Engineer: The target is a CpXC domain-containing protein from Acidobacteriota.

Target sequence: MALDERDFFISRNDTRSDRLTCPRCKRVNEYQMRWVVRTRKDRIPPGADERDRALFAKLRDYMIRVDDSVTCKTCGKKFDIPSQHSLVFLQT

Starting nanobody, numbered sequentially like the target: QVQLQESGGGLVQPGGSLRLSCAASGTSFVLYELGWYRQAPGKERELVASILLFGSAKYAESVEGRFTISRDNVKNTLYLQMNSLKPEDTAMYYCRDEITDSWGQGTQVTVSS

Structure prediction before any mutation:
């Protein structure tokens, strides 16, 4: 690999709303979550070798949630966010 | 909140090997973008190796060919295999979750005759 996988993507920050249930007071509130969005570049960067080209061909756009905890808007308990949807592949 | 804990450091002679581990705990989560960093006394913390979502690895020039980063997604554990260790590899080694910007407490590696 002559290139770094991160060099194959354009990255941006995004904010999305999510509804979460507080484990203490059971209230559902809406929270703004930070995400990093990775979009594959249109063309492979210069200096790519054969391994780089093979990897680039199979890459998918995705986003990953940065926040892993929130403070309940109702009762103030800080609680962890379940991780089962913290990675989302995007359709191109 | 993700919690990271390094282990496997120690004292080793030049040319020796160590395997560092970084275990993740907290709520159920999968580590996606991870790195090993090191800090020697009087120096800035520097990237040693990283592994990204699609499994490609990047190494600092000073360790390439000697160190290997890997992860076990079933155990939620990051590894750093360190071979052909040199005195200049002496440092505190930290694992980092690149996405959440979470750090472990560190494990000391000392390479000395």
């Amino acid at each position: 690999m002559a290139l770094d996988e991160r060099d194959f993507f354009i990255s941006r920050n995004d904010t999305r709303s999510d509804r979460l249930t507080c484990p203490r007071c059971k209230r559902v509130n809406e929270y703004q979550m930070r995400w990093v969005v990775r979009t594959r570049k249109d063309r492979i960067p210069p200096g790519a070798d054969e391994r780089d080209r093979a990897l680039f061909a199979k890459l998918r756009d995705y986003m990953i949630r940065v926040d892993d905890s929130v403070t309940c808007k109702t009762c103030g308990k800080k609680f962890d966010i379940p991780s089962q949807h913290s990675l989302v592949f995007l359709q191109t | 909140q993700v919690q990271l804990q390094e282990s496997g450091g120690g004292l080793v002679q030049p040319g020796g090997s160590l395997r560092l581990s970084c275990a993740a705990s907290g709520t159920s989560f999968v580590l996606y973008e991870l790195g090993w960093y090191r800090q020697a006394p009087g120096k800035e913390r520097e990237l040693v190796a990283s592994i990204l979502l699609f499994g490609s690895a990047k190494y600092a020039e000073s360790v390439e060919g000697r160190f290997t980063i890997s992860r076990d997604n079933v155990k939620n554990t990051l590894y750093l295999q360190m071979n052909s260790l040199k005195p200049e590899d002496t440092a505190m080694y930290y694992c980092r979750d690149e996405i959440t910007d979470s750090w472990g407490q560190g494990t000391q590696v000392t390479v000395s005759s």

Analyst: All structures and binding effects here are computed, and none is measured.

Engineer: Should I prioritize S56G/K58W when choosing which binders to make?

Analyst: Yes, predicted binding rises, making this the baseline. In CDR2, W58 gives up lysine's salt bridge to target D4 but lies against both L3 and D4. G56 keeps only its backbone hydrogen bond to target E5. The broad ring may repay the lost polar contacts, though neither substitution is isolated.

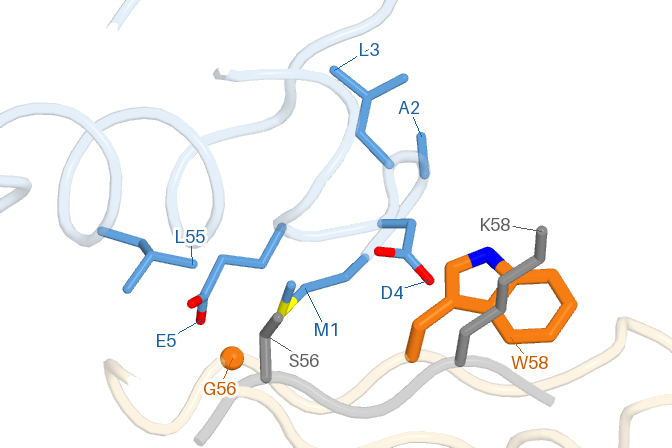
K58W and S56G beside target L3, D4 and E5, with old side chains gray, new ones orange and target residues blue. Dashes in these pictures mark polar contacts in a single prediction; some don't hold up in repeat predictions, and the text doesn't count them.

Engineer: Does S50F/G55F/T100S lose affinity?

Analyst: Yes, predicted affinity drops sharply, with no reliable binding arrangement. Phenylalanine cannot make S50's hydrogen bond to target D4, and a ring replacing G55 might crowd target E5. T100 has little contact to lose.

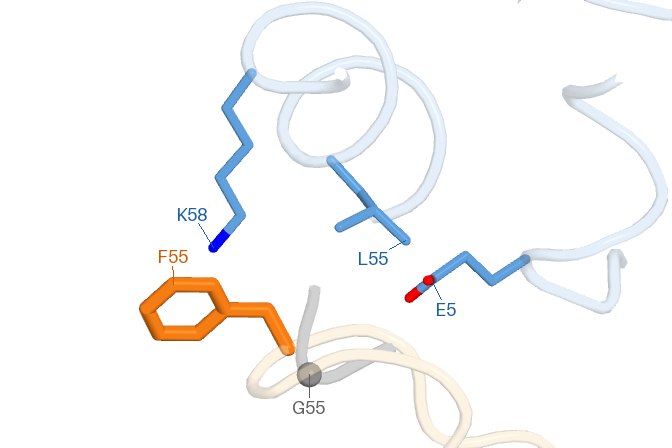
G55F overlaid on the baseline pose, near target E5, L55 and K58.

Engineer: Briefly: F29V/Y32F and binding?

Analyst: No real predicted effect, so the baseline stays. In CDR1, F32 loses tyrosine's hydrogen bond to target S86 but still covers I64 and L87, suggesting the ring matters more than the hydroxyl. V29 makes a backbone bond to target S83, which F29 only grazes.

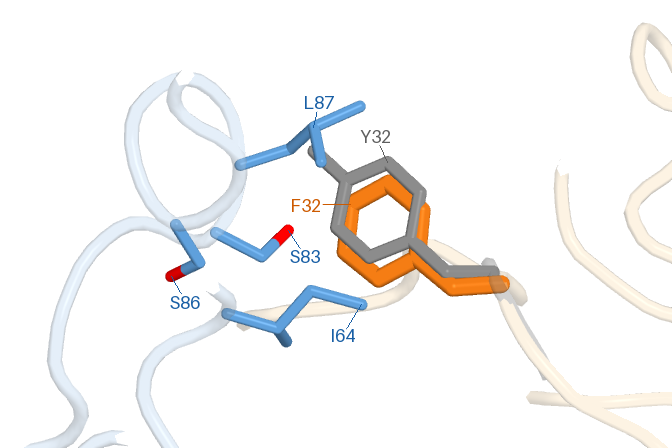
Y32F near target I64, S86 and L87.

Engineer: What is the expected affinity change for S28L/I99L?

Analyst: A large decrease, and the model cannot place the binder confidently. Leucine lacks the hydroxyl that S28 offers the backbone of target I81. In CDR3, L99 branches differently from isoleucine and may fit target I64 and V66 poorly.

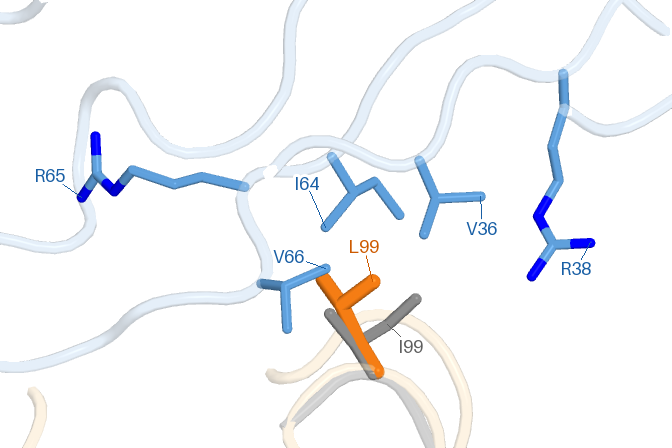
I99L overlaid on the baseline pose, near target I64 and V66.

Engineer: Should I prioritize S28T/G55D/I99P?

Analyst: No, predicted binding falls. T28 keeps the backbone bond to target S83 but loses I81 and P82, while P99 holds target I64 and loses V66. D55 brings a possibly repulsive charge near target E5. Binder Y32 also loses target S86.

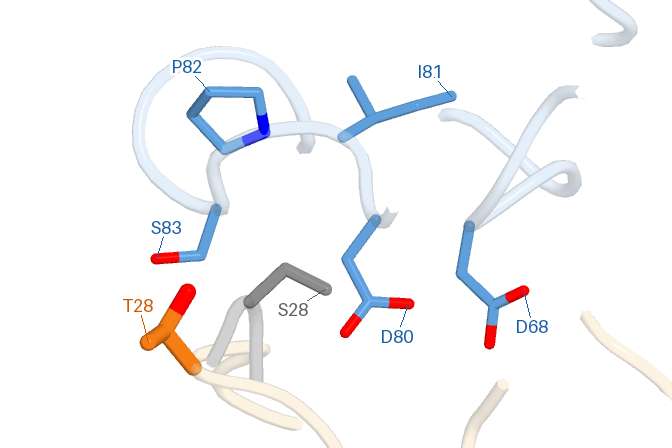
S28T near target I81, P82 and S83.

Engineer: Does T27S/S50Q/T100Y lose affinity?

Analyst: Yes, in the prediction. Y100 gains contact with target V66, D67 and D68, but S27 and Q50 lose the hydrogen bonds to target D80 and D4, respectively. Binder W58 also slips off target L3. These losses seem to outweigh the added surface.

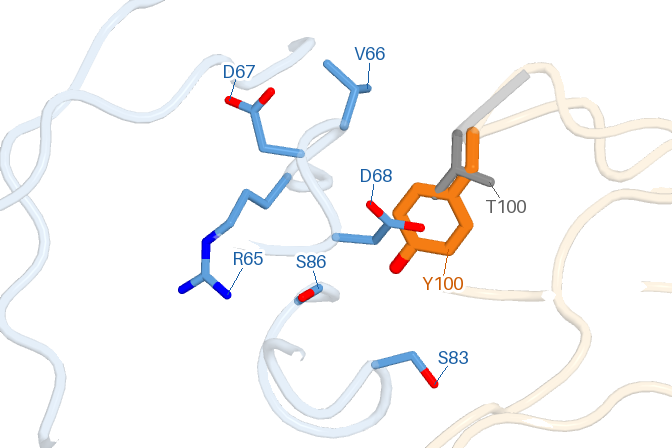
T100Y near target V66, D67 and D68.

Engineer: Briefly: T27V/L53E/G56P and binding?

Analyst: Predicted binding is badly impaired, and the binder sits differently. Leucine at 53 nestles against target Y62, L87 and F89, a nonpolar patch ill suited to glutamate, which finds no lasting contact. V27 loses target D80. P56, lacking a backbone NH, leaves target E5 for I64 and L87.

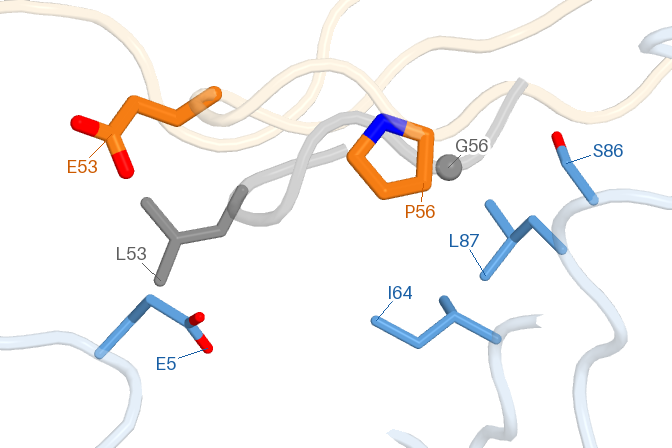
L53E and G56P near target E5, I64 and L87, with the old binder overlaid on the new pose.

Engineer: What is the expected affinity change for S28N/F29H/S50N?

Analyst: None to speak of, so the baseline stands. N50 preserves the hydrogen bond to target D4, suggesting a short polar group suffices. N28 keeps target S83 but loses I81 and P82, while H29 reaches target D68.

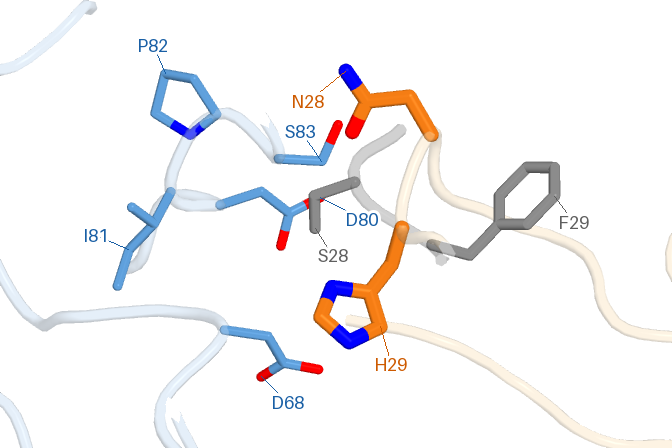
S28N and F29H near target D68, I81, P82 and S83.

Engineer: Should I prioritize S28T/L52G?

Analyst: Yes, predicted binding rises, and this becomes the baseline. G52 sheds leucine's packing against target E5 and R6, while binder G55 gains a backbone bond to E5. Perhaps the trimmed loop settles more easily. T28 again holds target S83 without I81 or P82; its own contribution is unclear.

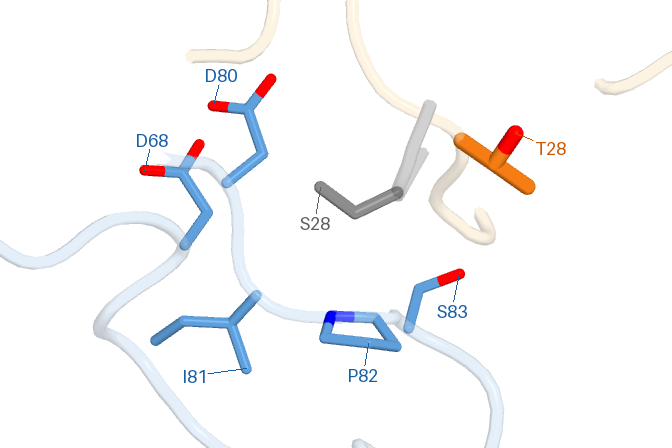
S28T beside target I81, P82 and S83.

Engineer: Does G52F/L53F lose affinity?

Analyst: Yes, a great deal is predicted lost. F52 adds contact with target D4, E5 and R6, but F53 loses target Y62 while keeping L87 and F89. Binder E98 also loses its packing with target R6. Two rings may be too bulky here.

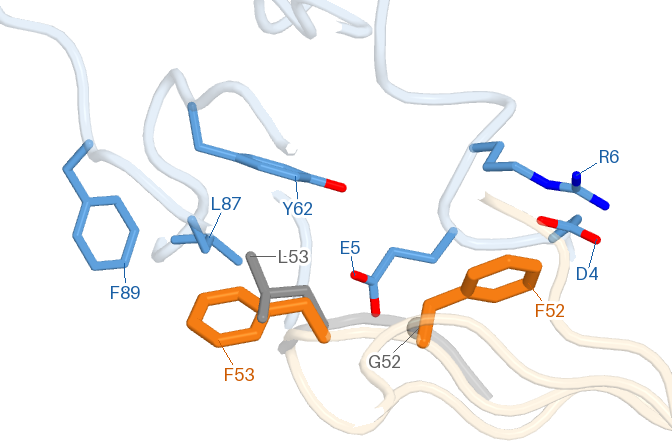
G52F and L53F near target E5, R6, Y62, L87 and F89.

Engineer: Briefly: V30G/G52K/L53Y and binding?

Analyst: Severely impaired in the prediction, with no convincing complex. Tyrosine may overfill leucine's place among target Y62, L87 and F89, and lysine restores bulk at 52. V30 only brushes target S83, though glycine could loosen CDR1.

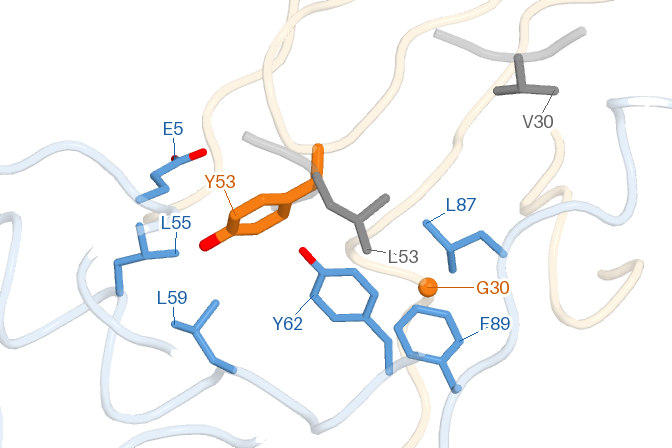
L53Y and V30G, with target E5, Y62, L87 and F89.

Engineer: What is the expected affinity change for T27S/F29W?

Analyst: Essentially none, and neither is kept. S27 loses threonine's contact with target D80, while W29 reaches target D68. Position 29 appears tolerant, since designs with valine or histidine also hold level.

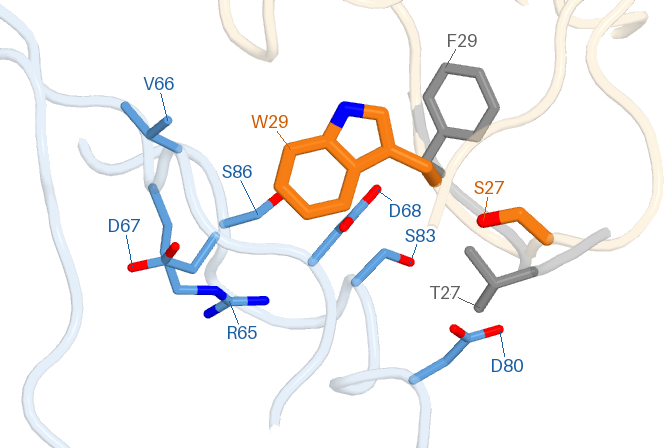
F29W and T27S near target D68, D80 and S83.

Engineer: Should I prioritize G55A/W58F?

Analyst: No particular reason; predicted binding is about unchanged. F58 still covers target L3 and D4 but lacks tryptophan's hydrogen bond to the A2 backbone. A55 loses glycine's bond to target E5. Both bonds look dispensable.

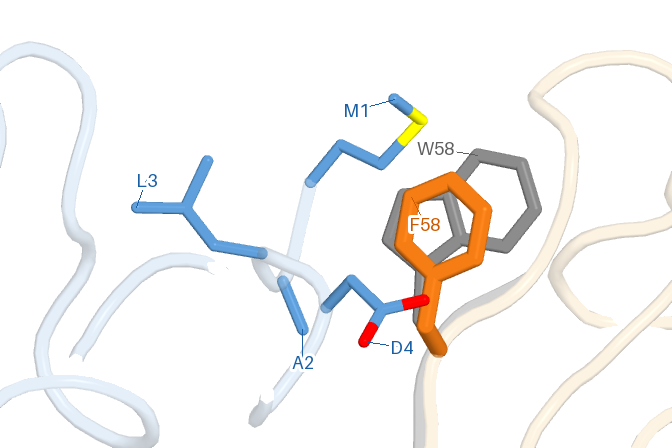
W58F near target A2, L3 and D4.

Engineer: Does E33Y/L53Y/A57W lose affinity?

Analyst: Yes, heavily in the prediction, leaving the placement uncertain. Replacing E33 removes a salt bridge to target R38, and the carboxylate that bonds to Y62. Tyrosine again replaces L53, and tryptophan might disturb A57's backbone bond to target M1. Any could be responsible.

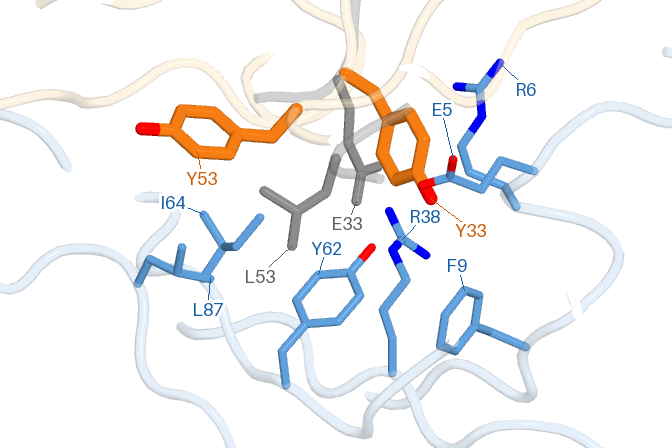
E33Y and L53Y overlaid on the baseline pose, near target R38, Y62 and L87.

Engineer: Briefly: G55N/E98W/I99V and binding?

Analyst: Predicted binding improves, giving a new baseline. W98 loses the salt bridge to target R6 but stays against it, plausibly through ring–cation attraction. V99 retains target I64 and V66, while N55 loses the bond to target E5. Binder T27 and F29 gain target D68, and F29 also R65, as binder Q1 and V2 lose backbone bonds. No substitution can be credited alone.

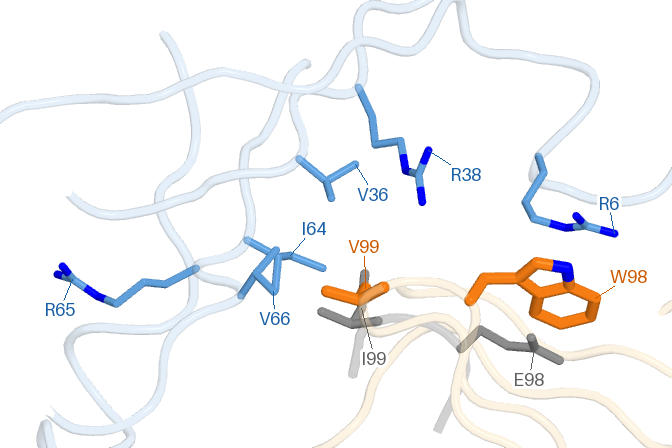
E98W and I99V near target R6, I64 and V66.

Engineer: What is the expected affinity change for Y32L/F54L/N55D?

Analyst: A large decrease, without a dependable bound structure. F54's ring contacts target E5, F9, L59, R60, Y62 and F89, a space leucine probably underfills. L32 removes the ring over target I64 and L87, and D55 again puts an acid near target E5.

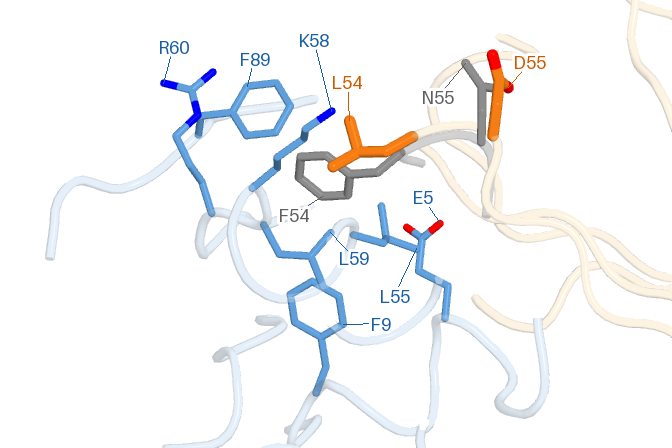
F54L and N55D near target E5, F9, L59 and F89.

Engineer: Which design is best overall?

Analyst: The one carrying S28T/L52G/G55N/S56G/K58W/E98W/I99V. It is predicted to bind far better than the start, with a confidently modelled interface.

Its sequence: QVQLQESGGGLVQPGGSLRLSCAASGTTFVLYELGWYRQAPGKERELVASIGLFNGAWYAESVEGRFTISRDNVKNTLYLQMNSLKPEDTAMYYCRDWVTDSWGQGTQVTVSS

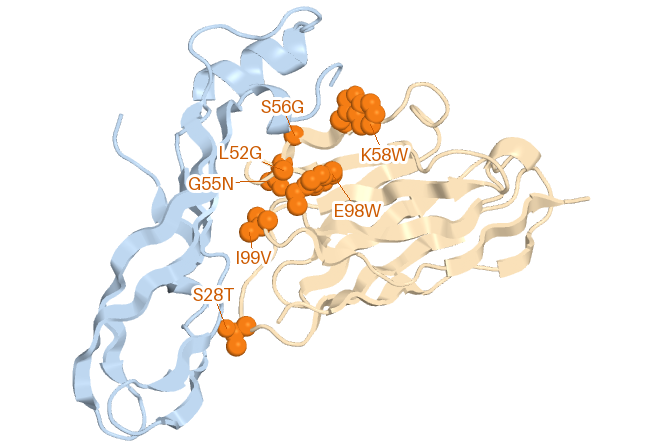
The final complex, target pale blue and binder pale orange, with side chains differing from the start as orange spheres.

Engineer: What does this target want from a binder?

Analyst: The predictions favor a nonpolar core: binder L53 and F54 against the target patch around Y62 and F89, an aromatic at 32 over target I64 and L87, and valine or isoleucine at 99 against target I64 and V66.

Around it, they favor binder E33 paired with target R38, a short polar residue at 50 for target D4, and CDR2 backbone bonds to target E5. The best design also has glycines at 52 and 56, a small polar residue at 28 by target S83, and aromatics at 58 and 98 against target L3 and R6.

They disfavor bulk at binder 50 and 52, rings or charge at 53, aspartate at 55, and leucine or proline at 99. These substitutions all come in combinations, so each warning is an inference.